Designing a nanobody against a YokE-like PH domain-containing protein

The surface this nanobody covers is mostly a helix near the end of the target's chain, together with the loop that follows it and a few neighboring residues. The target is a bacterial YokE-like PH domain-containing protein.

Target sequence: MIPRSCKAYYYGGLPFKGTRRKGRLWVEGETLCFNVQEGKGGEKIDLRIPFSKMEKIFLTRDNYYGTDTTLFNLTFQDEDGESFTLRFAPVAIIPRRRIALQKRWFDYLASLISSGGNVSPLSTR

Starting nanobody: EVQLVESGGGQVETGGSLRLSCQASGSISSLNAVAWFRQRPGKEREFVATILIQYGDITYGSSVKGRFTISRDNAKSTVYLQMNSLKPEDTAVYYCYALKDGRPSWGQGTQVTVSS

Co-folded model of the target and the binder:
């Protein structure tokens, strides 16, 4: 079974306005899907990334106003061969469930990337 | 570092079957994921099947779903790819892939050739 659909925040990396925009992350067939509704924070995001276009995934940890945030950085190619990096974070209500949810998503996505991209940027905190 | 050794490749007629094996150094239970990829002539390496060891989740590429089955034998530290109803377009070098603590490892590959 693939990871279940979950809420996720958009943190940037694409030509869309805003950061920390709440959306939804899921999988359809062999496509990773991420959607953020249009609102005061910016335009609609409706992103569909074929597994075959994913190049690299790595985690970073940023401090946002005193709160450590683990960000997923997924690099992929568009139809023209240009590379982009989606920055996002899967969300759970309970902190312990967030860690497990993020580990499951990371292991899943990392297992689909044929380029052997760097997948372990977080060493210690 | 995980070392991976593929075996079971060879030549087979269209409609035939093969079982690929991937033996891992150490225990499979310590891995995050094991996957099979393939590289067809003139093509980029592509995803075939993956199993998330810690969760049991299995995913197949659309071109092989229903024909290929990934499985494991923890006692033998081995992951299998059972390939049924083989077609000429399945001709490729098949690679075993393992993820441990965020680090990928690749096998050397095994050739599968499906003749008309």
């Amino acid at each position: 079974m693939i990871p279940r659909s979950c809420k996720a925040y958009y943190y940037g990396g694409l030509p869309f306005k805003g950061t920390r925009r709440k959306g939804r992350l899921w999988v359809e067939g062999e496509t990773l899907c991420f959607n953020v509704q249009e609102g005061k924070g910016g335009e609609k995001i409706d992103l569909r990334i074929p597994f075959s276009k994913m190049e690299k995934i790595f985690l970073t940890r940023d401090n946002y106003y005193g709160t450590d945030t683990t960000l997923f950085n997924l690099t992929f190619q568009d139809e023209d061969g240009e590379s982009f990096t989606l920055r996002f974070a899967p969300v759970a209500i309970i902190p312990r469930r967030r860690i497990a949810l993020q580990k499951r998503w990371f292991d899943y996505l990392a297992s689909l990337i044929s380029s052997g991209g760097n997948v372990s940027p977080l060493s210690t905190r | 570092e995980v070392q991976l050794v593929e075996s079971g490749g060879g030549q087979v007629e269209t409609g035939g079957s093969l079982r690929l094996s991937c033996q891992a150094s150490g225990s499979i239970s310590s891995l995050n994921a094991v996957a099979w990829f393939r590289q067809r002539p003139g093509k980029e390496r592509e995803f075939v099947a993956t199993i998330l060891i810690q969760y049991g989740d299995i995913t197949y590429g659309s071109s092989v779903k229903g024909r290929f089955t990934i499985s494991r034998d923890n006692a033998k530290s081995t992951v299998y790819l059972q390939m049924n109803s083989l077609k000429p377009e399945d001709t490729a070098v098949y690679y075993c892939y393992a993820l441990k603590d965020g680090r990928p490892s690749w096998g050397q590959g095994t050739q599968v050739t499906v003749s008309s």

Every structure and outcome here is computed, with no laboratory measurement behind it. Numbering runs sequentially along each chain and follows no antibody scheme.

At the start, the binder meets the target with all three variable loops, CDR1 to CDR3, while its framework residues Phe37, Phe47 and Trp106 cover the target's Leu112 to Ser114. A script chooses the edits, and each mutant is made from the best design so far, called the parent.

Does D57G+P104I hold onto the target as well as the parent, whose Asp57 touches target Met1 and forms a salt bridge with Arg104, and whose Pro104 rests on target Gly116? No, it is predicted to hold on far less well, and no reliable pose emerges. Losing both a charge pair and proline's rigidity may be responsible.

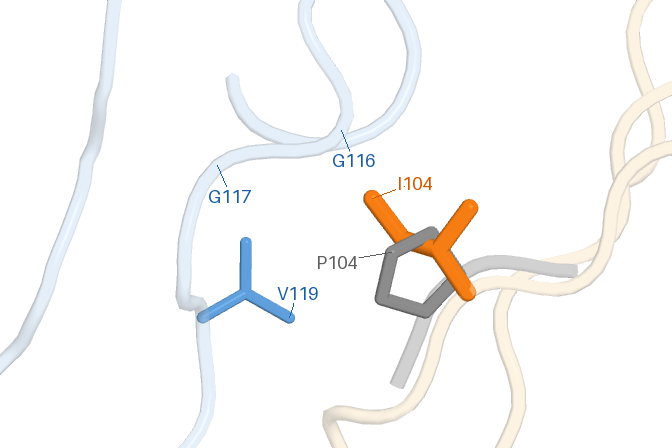
P104I overlaid on the parent's pose near target Gly116, Gly117 and Val119, with the old side chain gray, the new one orange and target residues blue. Here and below, any dashes link polar atoms that lie close in one sampled model; the text follows the consensus of the predictions, so the two can differ.

Might N32L+L99Q weaken the binder, given that Asn32 hydrogen-bonds to target Asp107 and Leu99 lies against target Ala110? Yes, predicted binding is far weaker, with no trustworthy placement. Leucine's side chain cannot make that hydrogen bond, and glutamine brings a polar group to a nonpolar contact, so either could hurt.

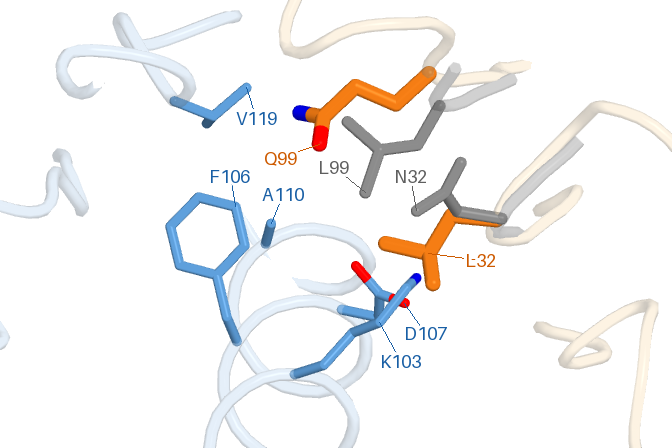
N32L+L99Q overlaid on the parent's pose near target Asp107 and Ala110.

What's the verdict on L52Y+D57Q, which replaces the leucine against target Asp107 and Tyr108 and the aspartate paired with target Arg104? Unfavorable: much weaker predicted binding. The new contacts are uncertain, but tyrosine may be too bulky here, and glutamine has no charge to offer the arginine.

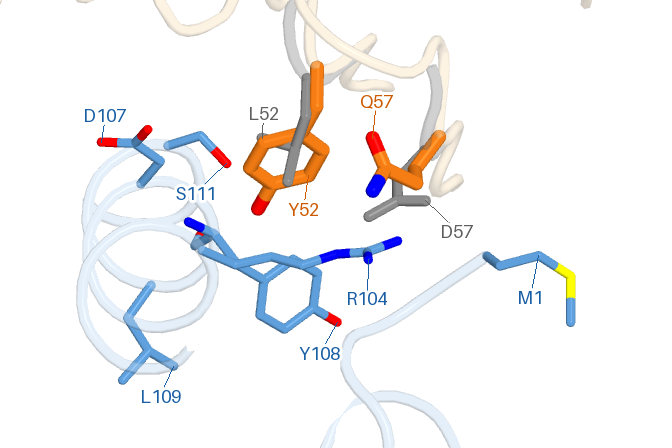
L52Y+D57Q overlaid on the parent's pose near target Arg104, Asp107 and Tyr108.

How would the binder fare with D57Y+Y97V, changing both the partner of target Arg104 and Tyr97, which touches target Ser111 and hydrogen-bonds to Ala110's backbone? Likely far worse than the parent. No convincing complex forms in the model, perhaps because neither replacement can reproduce the original polar link.

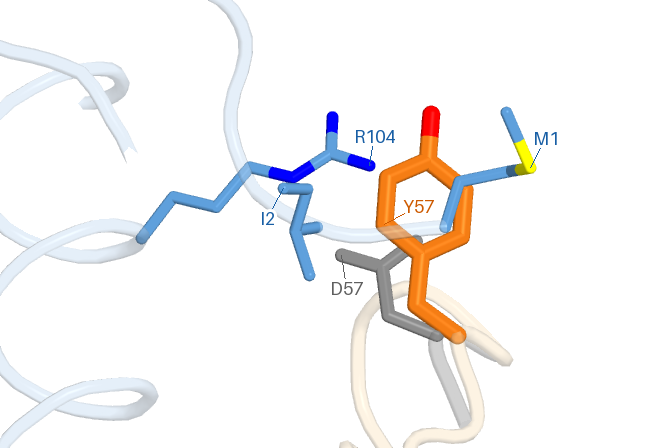
D57Y overlaid on the parent's pose near target Met1, Ile2 and Arg104.

Is T50Y+T59D bad news, where the binder's Thr50 hydrogen-bonds to target Ser111 and its Thr59 grazes target Ile2 and Tyr108? Yes, predicted binding falls sharply and the pose is uncertain. Tyrosine may crowd the helix, or aspartate may put a charge in unsuitably nonpolar surroundings.

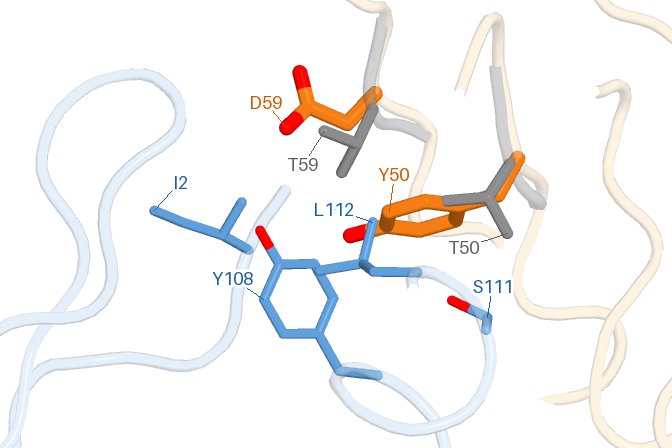
T50Y+T59D overlaid on the parent's pose near target Ile2, Tyr108 and Ser111.

Would N32L+P104Y bind less well than the parent, which has Asn32 bonded to target Asp107 and Pro104 against target Gly116? Yes, far less well by prediction, with no dependable pose. Both mutants carrying Leu32 fare badly, which suggests the hydrogen bond matters, although each has a second edit.

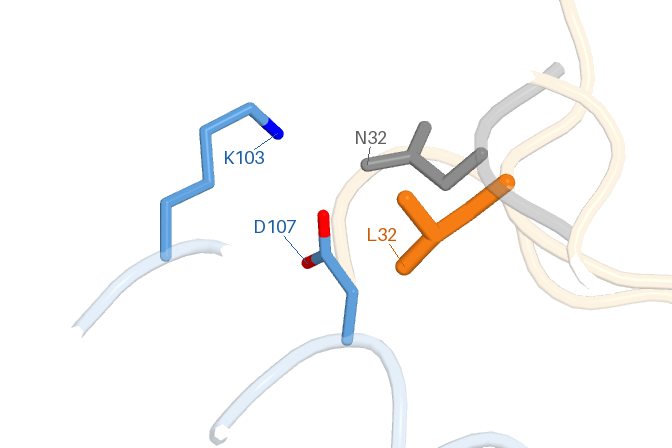
N32L beside target Lys103 and Asp107.

Does A33V+D57E hold on as well as before, when Ala33 only brushes target Ser111 and Asp57 pairs with target Arg104? No, its modelled hold is far poorer and its contacts are unresolved. Glutamate keeps the negative charge, so its extra length may be the trouble, or valine may lack room.

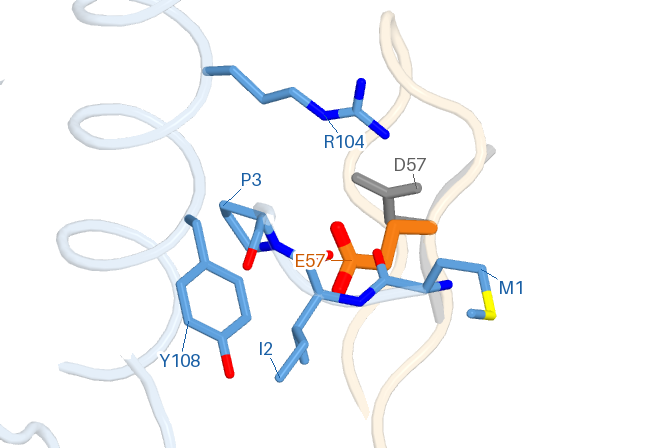
D57E overlaid on the parent's pose near target Met1, Arg104 and Tyr108.

Might L52F+L99I make a weaker binder, with Leu52 lying on target Asp107 and Tyr108, and Leu99 on target Ala110? Yes, a much weaker one is predicted, without a clear position on the target. Both edits stay hydrophobic, which suggests that shape matters at one or both sites.

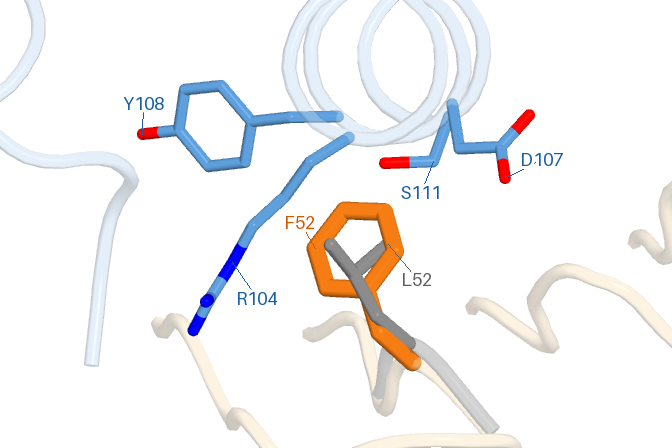
L52F overlaid on the parent's pose near target Asp107 and Tyr108.

What's the verdict on T50I+T59L, which replaces the threonine bonded to target Ser111 and the one skimming target Ile2 and Tyr108? Unfavorable: far weaker computed binding, and no reliable arrangement. Isoleucine keeps threonine's branching but lacks its hydroxyl, so the lost hydrogen bond is a plausible cause.

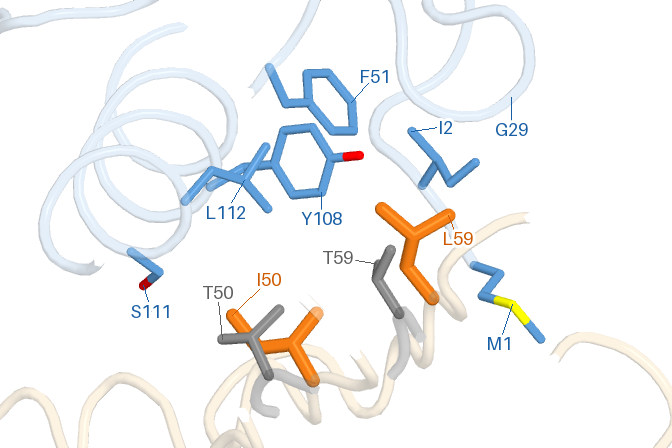
T50I+T59L beside target Ile2, Tyr108, Ser111 and Leu112.

How would N32H+D101Y fare, given that Asn32 bonds to target Asp107 while the binder's Asp101 makes no consistent contact? Likely far worse than the parent, and its placement is doubtful. Histidine may not match asparagine's bonding geometry, while the contacts say nothing about Tyr101's part.

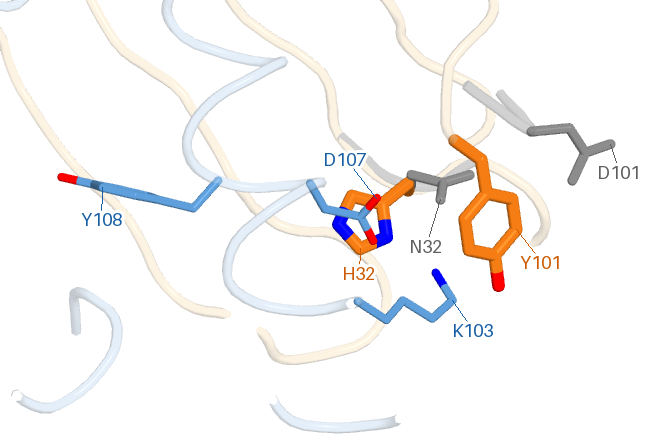
N32H+D101Y overlaid on the parent's pose near target Lys103, Asp107 and Tyr108.

Is Y55E+Y97Q bad news, where Tyr55 leans on target Arg104 and Tyr97 engages target Ala110 and Ser111? Yes, very bad news for predicted binding, with no settled pose. Glutamate could in principle attract the arginine, but that may not repay the loss of two aromatic rings.

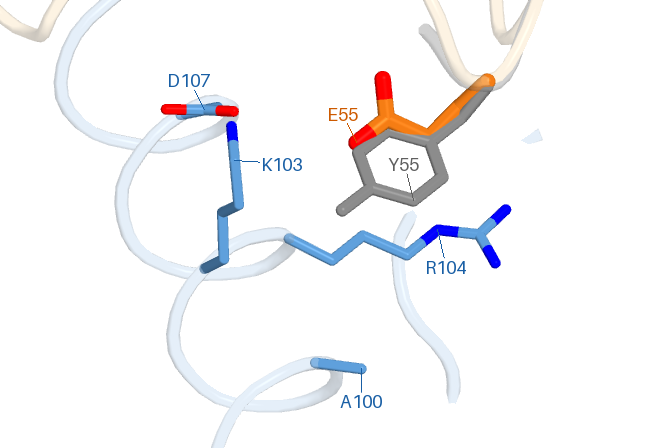
Y55E overlaid on the parent's pose near target Ala100, Lys103 and Arg104.

Would T50H+P104A bind less well than the parent, whose Thr50 bonds to target Ser111 and whose Pro104 meets target Gly116? No, it is predicted to bind far better, and both edits pass into the new parent.

His50 keeps the hydrogen bond to target Ser111 and also fits against Tyr108, Ser111 and Leu112. The binder's Ala104 only grazes target Gly116 and Gly117, while its Leu99 gains contact with target Asp107. Histidine plausibly suits this spot by combining a polar group, which isoleucine lacks, with a ring more compact than tyrosine's, though neither edit is tested alone.

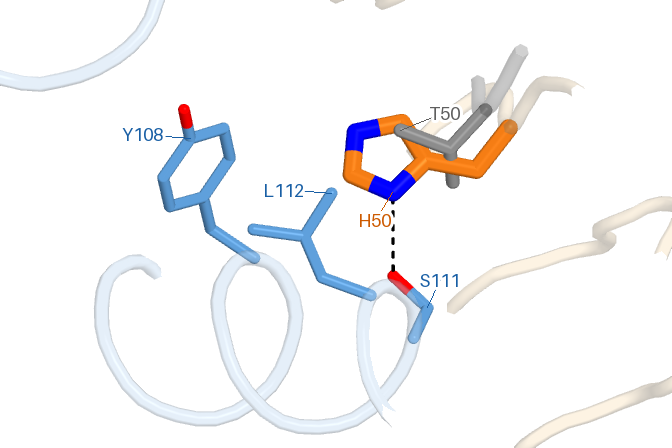
T50H beside target Tyr108, Ser111 and Leu112.

Does N32S+D101F hold on as well as this parent, in which Asn32 bonds to target Asp107 and binder Asp101 has no steady partner? No, it is expected to hold on less well. Ser32 hydrogen-bonds to target Lys103 instead, and Phe101 just brushes target Pro121. These seem poor compensation for losing Asp107, in keeping with the leucine and histidine results at binder position 32.

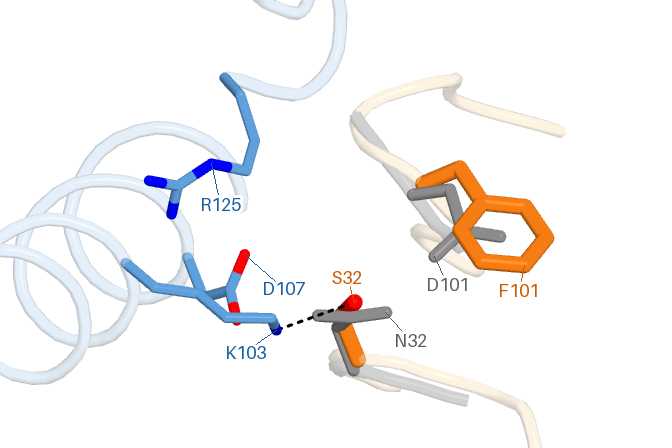
N32S+D101F with target Lys103, Asp107 and Arg125.

Might L52F+Y55L weaken the binder, given Leu52's contact with target Asp107 and Tyr108, and Tyr55's with target Arg104? Yes, predicted binding is far weaker, and the contacts cannot be assigned. Phenylalanine may crowd the helix, while leucine lacks the flat face that tyrosine can lay along an arginine.

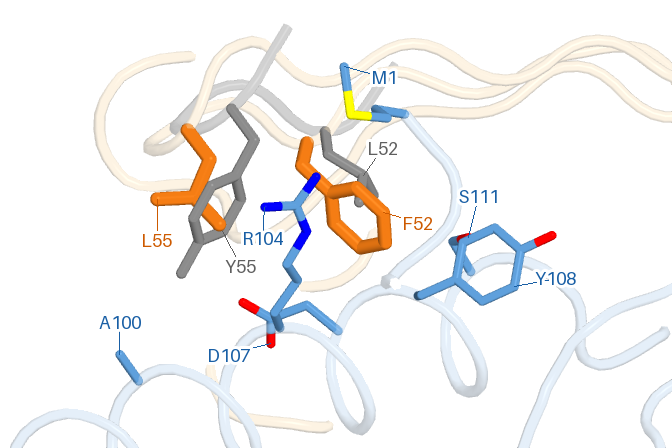
L52F+Y55L beside target Arg104, Asp107 and Tyr108.

What's the verdict on L52Y+Y55L, which alters the same contacts with target Arg104, Asp107 and Tyr108? Unfavorable: far weaker modelled binding, again without a credible pose. Adding a hydroxyl to the ring at binder position 52 brings no rescue, though the shared Y55L edit could explain both results.

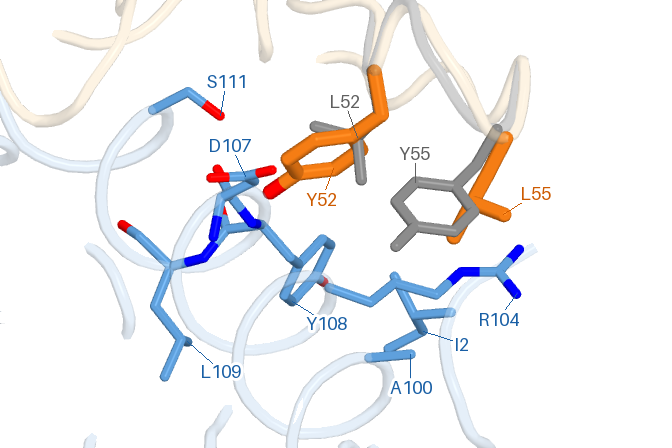
L52Y+Y55L overlaid on the parent's pose near target Arg104, Asp107 and Tyr108.

How would Y55Q+Y97L fare, when Tyr55 rests on target Arg104, and Tyr97 touches target Ser111 and now bonds to the backbones of both Ala110 and Gly116? Likely far worse than the parent, with no dependable fit. Leucine's side chain cannot make those hydrogen bonds, and glutamine probably covers the arginine less well than a ring does.

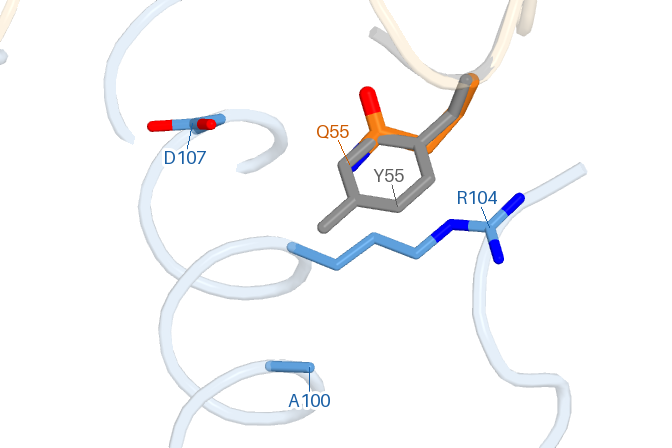
Y55Q overlaid on the parent's pose near target Ala100, Arg104 and Asp107.

Is G102T+A104P bad news, where Gly102 lightly touches target Phe106, Gly117 and Asn118, and binder Ala104 skims target Gly116 and Gly117? No, it's good news: predicted binding improves, and this mutant becomes the parent.

Thr102 settles against target Phe106 and Asn118 and makes a backbone-to-backbone hydrogen bond with Asn118. The restored Pro104 lies on target Gly117, and the binder's Leu99 gains contact with target Phe106. Threonine adds surface that glycine lacks, and both edits restrict the backbone, so they may steady CDR3 against the target's loop. Their shares cannot be separated.

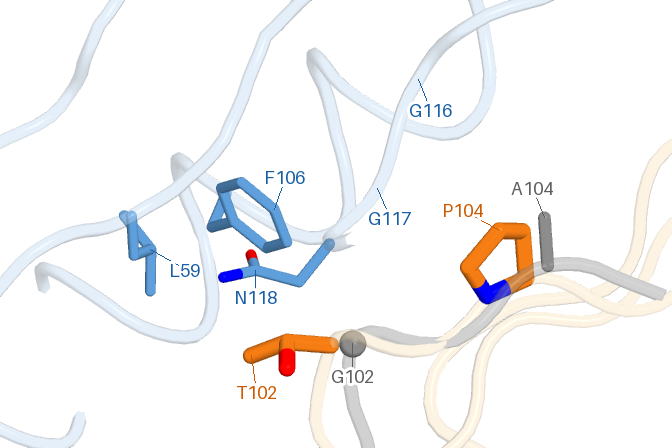
G102T+A104P beside target Phe106, Gly116, Gly117 and Asn118.

Would L52V+Y97V bind less well than this parent, where Leu52 meets target Asp107 and Tyr108, and Tyr97 engages target Ala110, Ser111 and Gly116? Yes, far less well by prediction, so neither edit is kept. The pose is uncertain, but the shorter valines may fail to reach the helix, and tyrosine's hydrogen-bonding hydroxyl is gone.

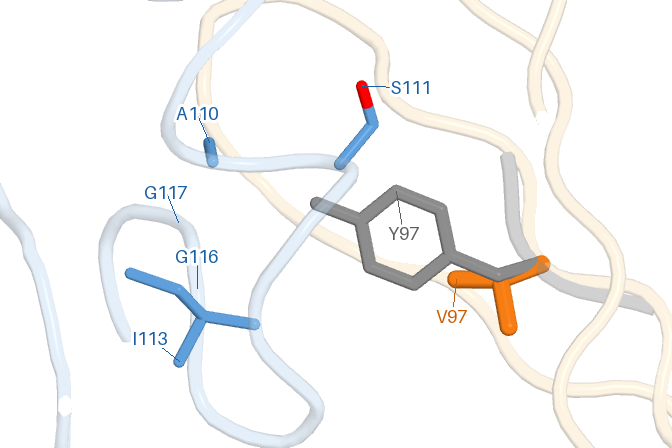
Y97V overlaid on the parent's pose near target Ala110, Ser111 and Gly116.

The best design overall is the starting nanobody with T50H+G102T, its position 104 having returned to proline. It is predicted to bind far better than the start, and its interface is modelled with confidence.

Final sequence: EVQLVESGGGQVETGGSLRLSCQASGSISSLNAVAWFRQRPGKEREFVAHILIQYGDITYGSSVKGRFTISRDNAKSTVYLQMNSLKPEDTAVYYCYALKDTRPSWGQGTQVTVSS

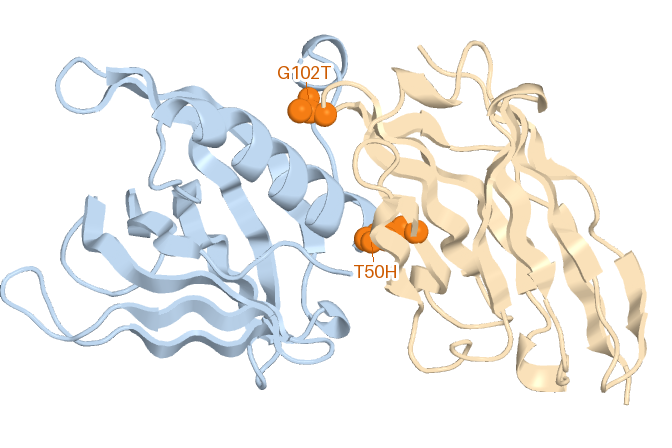
The whole final complex, with the target pale blue, the binder pale orange and the side chains changed by T50H+G102T as orange spheres.

What does this target want from a binder? The predictions favor close packing along its helix, secured by well-placed polar bonds. At binder position 50 they favor histidine, which bonds to target Ser111 while covering Tyr108 and Leu112. In CDR3 they favor Thr102 together with Pro104, extending the interface over target Phe106, Gly117 and Asn118.

They also favor keeping the original anchors: Asn32 as a hydrogen-bond donor to target Asp107, the short acidic Asp57 and aromatic Tyr55 around target Arg104, and Tyr97 reaching the target's backbone. Binder positions 52 and 99 appear well served by leucine. The framework aromatics Phe37, Phe47 and Trp106 cover target Ser111 to Ser114, though no mutant tests them.

The changes to avoid appear to be rings or a shorter side chain at binder position 52, tyrosine or isoleucine at 50, and replacement of Asn32, Tyr55, Asp57 or Tyr97. Because every mutant carries two edits, each of these preferences remains an inference from paired predictions.